User: Which surface does this nanobody cover on its target, a bacterial CENP-V/GFA domain-containing protein?

Target: MSDFTLEGGCQCGAIRYRLTAPPLMAYACHCSECRRTTASAFGVSCAVLQDTMEITRGTLKRIDWEVESGAHRYGEFCGACGSRIRNGDVPSRGVFSLRAGTLDDQQWAEPVAHTWLSSKVGWFSVPDDALTFDAQPTDYTPIIEAYQKRRGLA

Starting binder: QVKLEESGGGLVQAGGSLRLSCAASERSVVKYDMAWFRQAPGAEREFVAVIYSYYGGTYYADSVKGRFTISRDNAKVTVYLQMNNLKREDTAVYFCAVGKVTNFSVDEDEFDYWGQGTQVTVSS

Here is the predicted structure of the unmutated complex.
Amino acid sequence: MSDFTLEGGCQCGAIRYRLTAPPLMAYACHCSECRRTTASAFGVSCAVLQDTMEITRGTLKRIDWEVESGAHRYGEFCGACGSRIRNGDVPSRGVFSLRAGTLDDQQWAEPVAHTWLSSKVGWFSVPDDALTFDAQPTDYTPIIEAYQKRRGLA
Amino acid sequence: QVKLEESGGGLVQAGGSLRLSCAASERSVVKYDMAWFRQAPGAEREFVAVIYSYYGGTYYADSVKGRFTISRDNAKVTVYLQMNNLKREDTAVYFCAVGKVTNFSVDEDEFDYWGQGTQVTVSS
């Protein structure tokens, strides 16, 4: 990945970032937490290795919370406009869940998989060619491979 | 049947260095995430470092960040842990682990294959 670059940022421009490697995958999560944090029917995210994402302008603000299972999560956002940039787990797992709508080039945001369909709103229909999961996937390999193929990386 | 064999442990003075190796019996392991865990006497086994199968991504426990480096050689089907500036708190049995699926987890329950461990003892 000698010179890969992909940029994005918040609504107001106070936060900018750069990816130095492609996302591992893009997916849509239909769980109730993702609906609430995005104020939408589902959240679209890219899984990104933390070492490949650089903040190039501004400093993210952070909020932490615990879900009902006891897992600890965090979200990072622009303090000026509120745009959520990325989420992660505590302890960190070396991967960010990047809010895909913040990418400048939206080709990279197209989800190949829809997860947590057991919580999907009734008025949305999943594309016929998407990988589907009723809950959290236990193996992301099929999703990563489908994404790499769609983006011409494999 | 994947078998993992650690080597490189031993006795070292505080501030010293050691390099651990973990050789895998099957080439299929190059497609998997590889990790090091450690267990001190009387303690639970804890995560040390992982190297993911994609893009060479790594992640480290806070206690070792900046001092330890995980790497791998896919031709030799071997994962390494370079440990620098060792401290007494690093004394433990170090285990190599391999996870068959990609789920970006550092929890030990998500790793399928384990070595027997190699002892690292840091003296002052």

Reply: It covers a hydrophobic patch around target Leu24, Leu49 and Val95, the loop bearing Arg93, and a largely helical stretch from Asp139 to Gln148. All structures and binding effects here come from computation rather than experiment. Numbering is sequential along each chain, not by antibody convention.

User: Binder Tyr54 rests against target Leu24 and Ile144. Binder Tyr55 covers target Met1, Ala21, Pro22, Leu24 and Leu49 and hydrogen-bonds to Gln148, while binder Thr58 grazes target Asp51. Do Y54S, Y55F and T58P improve complementarity?

Reply: No, predicted binding worsens greatly, with no reliable pose. Losing a ring and a bonding hydroxyl could hurt, as could proline's backbone constraint, but their effects are inseparable here.

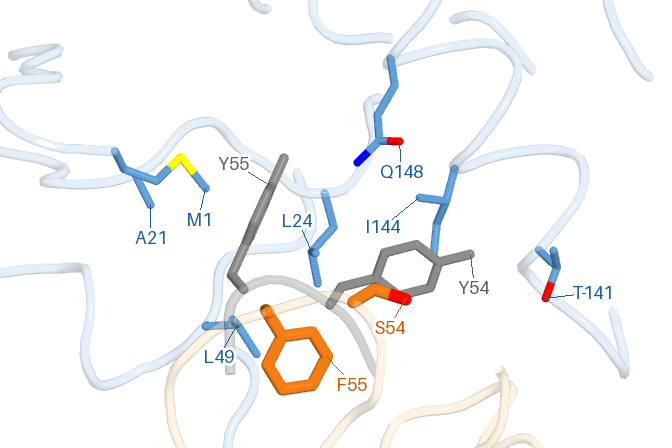
Y55F and Y54S overlaid on the earlier pose near target Leu24, Ile144 and Gln148, with old side chains gray, new ones orange and target residues blue. Throughout, dashed lines are the polar contacts of just the one model drawn; a bond that most other predictions lack is treated as absent in the text.

User: Binder Phe104 nestles among target Leu24, Val95, Tyr140 and Ile144, and binder Asn103 brushes target Thr138 and Tyr140. Would F104E and N103L, with T58Y beside target Asp51, strengthen the grip?

Reply: No, the modelled grip weakens sharply, and placement becomes uncertain. Burying a charge among hydrophobic residues is a plausible cause.

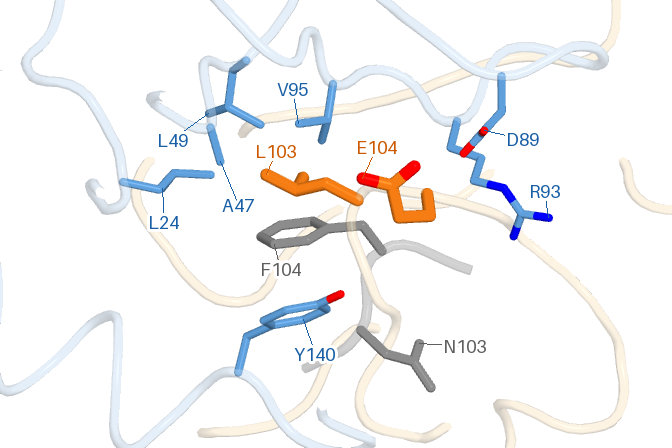
F104E and N103L overlaid on the earlier pose near target Leu24, Val95 and Tyr140.

User: Binder Thr102 hydrogen-bonds through its backbone to target Asp139 and Tyr140. Binder Gly57 and Ser105 skim target Leu49 and Arg93, respectively. Should I expect G57R, T102S and S105N to boost binding?

Reply: No, expect a steep decline, without a dependable pose. Arginine may crowd the space glycine leaves, though any of these swaps could contribute.

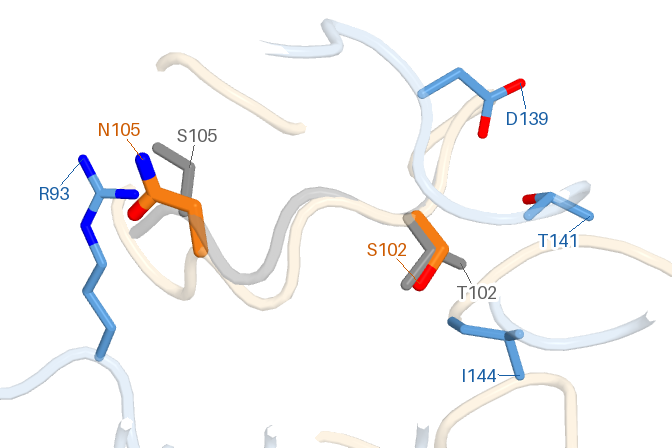
T102S and S105N near target Arg93, Asp139 and Thr141.

User: Binder Ser28 and Lys100 lack steady target contacts, unlike Thr102 with its backbone bonds. Does binding survive S28T, K100E and T102I intact?

Reply: No, it is predicted to weaken. Isoleucine could in principle keep those backbone bonds, and no trustworthy pose emerges to explain the loss.

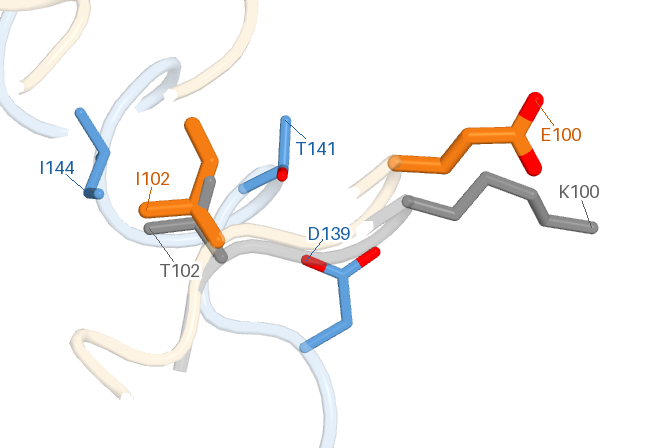
T102I and K100E with target Asp139, Thr141 and Ile144.

User: Do Y54L, G57V and N103S improve complementarity? They replace the ring against target Leu24 and Ile144, the glycine by Leu49, and the asparagine by Thr138 and Tyr140.

Reply: No, computed binding is far worse, and the pose is unresolved. Leucine may fit poorly in a flat ring's place, or the other swaps may distort their loops.

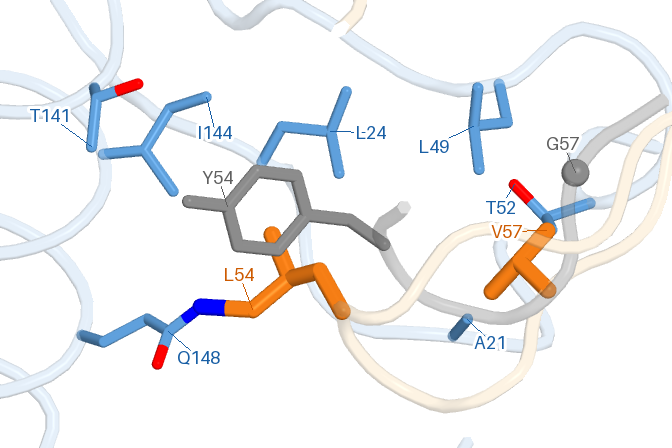
Y54L and G57V near target Leu24, Leu49 and Ile144.

User: Binder Val106 only just reaches target Ser92 and Arg93. Would V106I strengthen the grip?

Reply: Yes, it strengthens predicted binding. Ile106 settles against target Arg93, its extra carbon probably reaching arginine's hydrocarbon stem. The gain comes despite binder Tyr55 losing its bond to target Gln148 and binder Tyr59 its packing against target Ser92. This replaces the start as the working design.

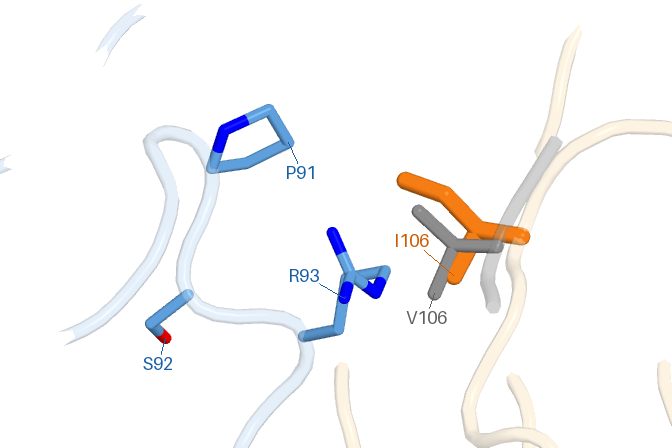
V106I beside target Pro91, Ser92 and Arg93.

User: Binder Asn103 still only brushes target Thr138 and Tyr140. Should I expect N103S alone to boost binding?

Reply: No, expect a large decline, with no clear pose. Such light contacts don't explain it; asparagine may support this design's CDR3 loop shape.

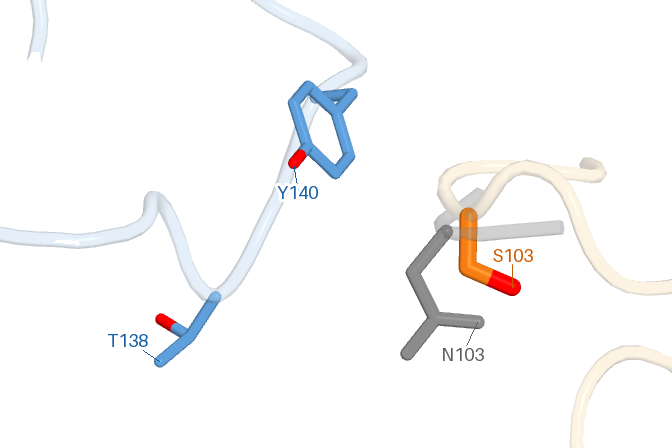
N103S beside target Thr138 and Tyr140.

User: Binder Tyr55 now covers target Pro22, Leu24 and Leu49; binder Phe104 meets target Leu24, Val95 and Tyr140; binder Ile106 leans on target Arg93. Does binding survive Y55T, F104D and I106W intact?

Reply: No, it weakens severely in the prediction, leaving no credible pose. Stripping two aromatic rings from the hydrophobic patch probably contributes.

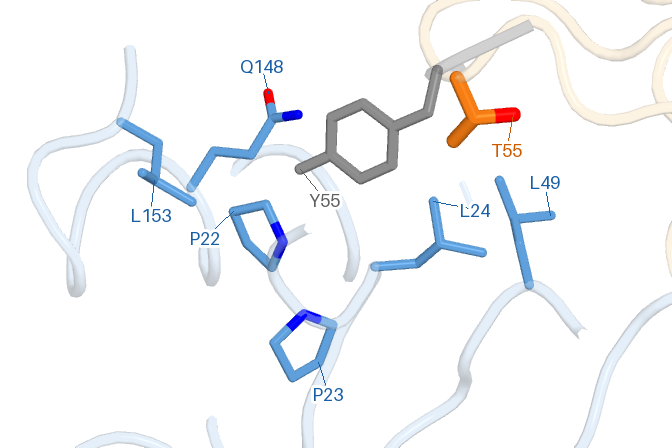
Y55T overlaid on the earlier pose near target Pro22, Leu24 and Leu49.

User: Does I106W by itself improve complementarity where isoleucine meets target Arg93?

Reply: No, predicted binding worsens greatly. Tryptophan reaches target Arg93 and Gly94, and binder Tyr55 gains hydrogen bonds to target Pro23 and Gln148. However, binder Tyr59 loses its packing against target Arg93, and binder Val101 and Thr102 lose their hold on target Asp139. The bulky ring seems to shift the binder, so new contacts come at the expense of existing ones.

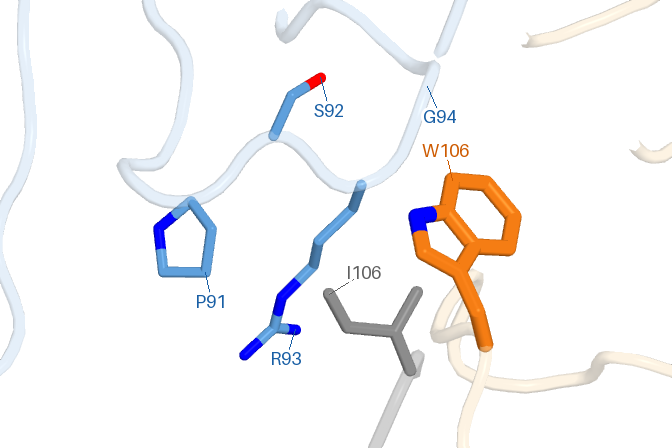
I106W beside target Ser92, Arg93 and Gly94.

User: Would Y55T alone, replacing the ring over target Pro22, Leu24 and Leu49, strengthen the grip?

Reply: No, the computed grip is much weaker, and the binder finds no definite position. Threonine is probably too short to span that nonpolar surface.

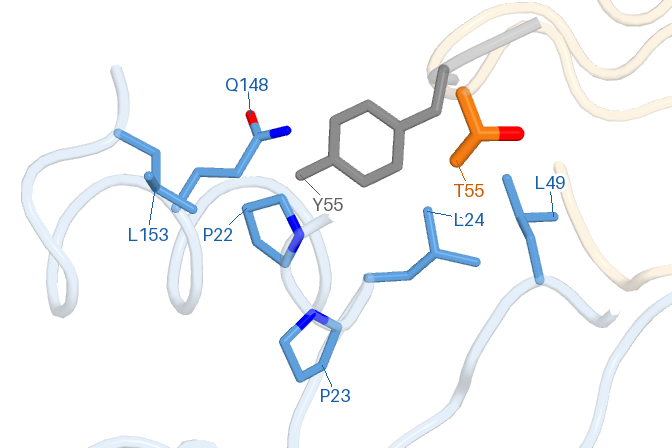
Y55T superimposed on the earlier pose beside target Pro22, Leu24 and Leu49.

User: Binder Tyr59 lies against target Arg93 and Gly94. Should I expect Y59V to boost binding?

Reply: No, expect a decline. Valine keeps target Arg93 but misses Gly94. Binder Tyr54 trades target Leu24 for Thr141, and binder Tyr55 leaves target Pro22. The smaller side chain may let CDR2 slide, and new contacts with target Met25 and Pro91 apparently cannot compensate.

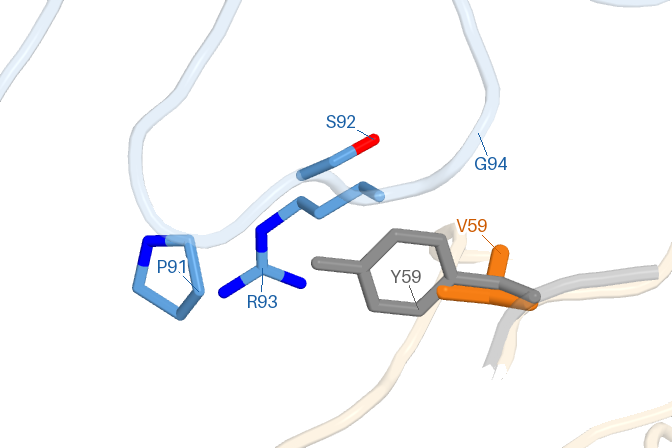
Y59V beside target Arg93 and Gly94.

User: Binder Val101 presses on target Asp139, while binder Asn103 grazes target Thr138 and Tyr140, and binder Ser105 skims target Arg93. Does binding survive V101T, N103E and S105T intact?

Reply: No, modelled binding falls steeply, with no reliable placement. Glutamate might be repelled by target Asp139, but its effect isn't isolated.

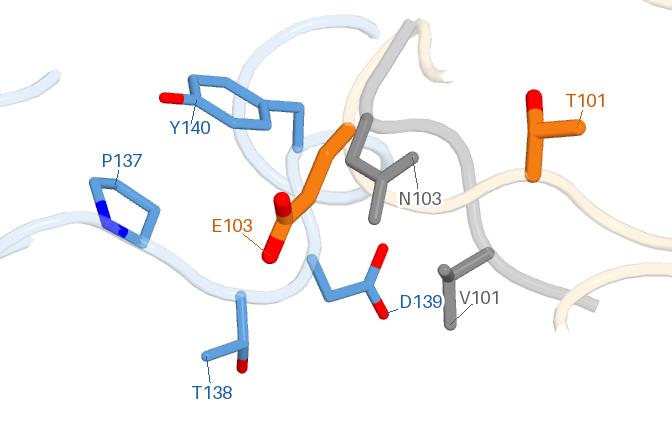
N103E and V101T near target Thr138, Asp139 and Tyr140.

User: Binder Gly99 and Phe111 have no lasting target contact, while Val101 meets target Asp139. Do G99L, V101K and F111Y improve complementarity?

Reply: Yes, predicted binding improves, and all three join the working design. Lys101 stays against target Asp139, where a positive charge plausibly helps. Binder Thr102 gains packing against target Ile144, and binder Asn103 against target Tyr140. Leu99 and Tyr111 still lack steady target contacts but might shape CDR3, so the credit belongs to the group.

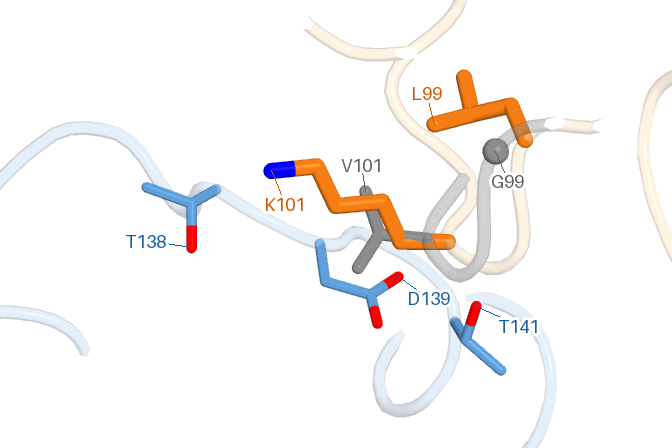
V101K and G99L with target Thr138, Asp139 and Thr141.

User: Binder Asn103 now rests on target Tyr140, while binder Ser53 and Glu110 make no consistent contact. Would S53R, N103S and E110D strengthen the grip?

Reply: Yes, they strengthen computed binding and are carried forward. Ser103 exchanges that packing for a hydrogen bond from its backbone to target Arg93, and binder Thr102 now leans on target Tyr140. Arg53 grazes target Thr141, while Asp110 stays off the interface. Since N103S alone hurts in an earlier design, its effect probably depends on the surrounding swaps.

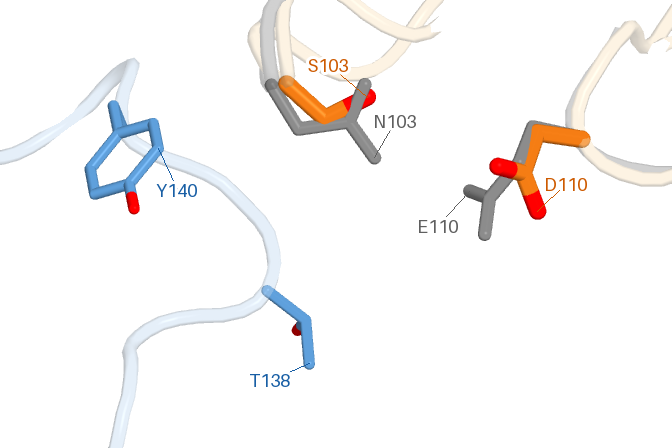
N103S and E110D with target Thr138 and Tyr140.

User: Binder Arg53 grazes target Thr141, binder Tyr54 covers target Leu24 and Ile144, and binder Phe104 sits among target Leu24, Val95 and Tyr140. Should I expect R53K, Y54N and F104W to boost binding?

Reply: No, expect a decline. Lys53 hydrogen-bonds to target Thr141 and Trp104 adds target Met25 and Ala47, but Asn54 loses target Ile144. Losing the tyrosine ring may outweigh those gains, or tryptophan may crowd the site.

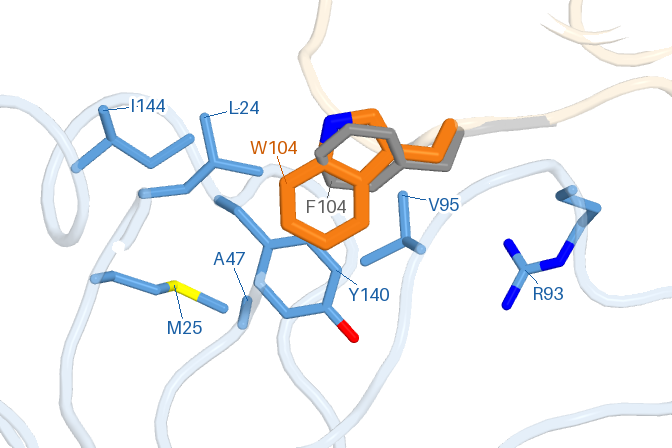
F104W among target Leu24, Met25, Ala47, Val95 and Tyr140.

User: Which design is best overall?

Reply: The working design with S53R, G99L, V101K, N103S, V106I, E110D and F111Y. It is predicted to bind far better than the start, with a confidently modelled interface.

Final binder: QVKLEESGGGLVQAGGSLRLSCAASERSVVKYDMAWFRQAPGAEREFVAVIYRYYGGTYYADSVKGRFTISRDNAKVTVYLQMNNLKREDTAVYFCAVLKKTSFSIDEDDYDYWGQGTQVTVSS

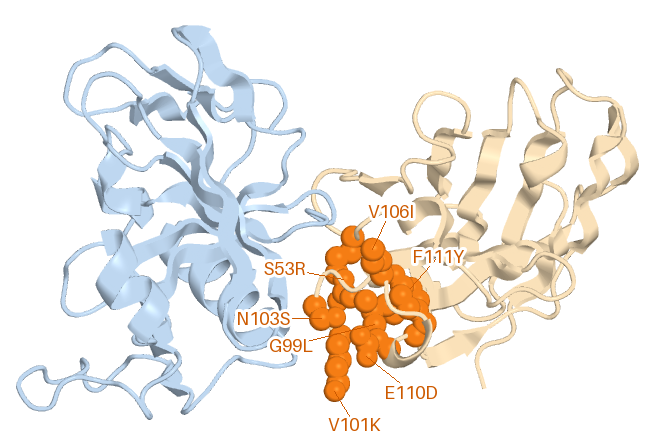
The final complex, with the target pale blue, the binder pale orange and side chains differing from the start as orange spheres.

User: What does this target want from a binder?

Reply: The predictions favor aromatic rings at binder positions 54, 55 and 104 over the hydrophobic patch around target Leu24, with the most direct evidence for binder Tyr55. The target's Arg93 loop suits binder Tyr52, Tyr59 and a medium-sized hydrophobic residue at 106, where isoleucine beats both valine and tryptophan. The binder backbone at 103 and 104 also hydrogen-bonds to target Arg93.

Binder Thr102 anchors the other side through hydrogen bonds to target Asp139, Tyr140 and Thr141, with binder Lys101 plausibly complementing the aspartate.

The predictions argue against shrinking binder Tyr55 or Tyr59 and against changing position 103 without regard to its surroundings. Combined swaps also suggest, less firmly, avoiding nonaromatic residues at 54 and acidic ones at 103 or 104.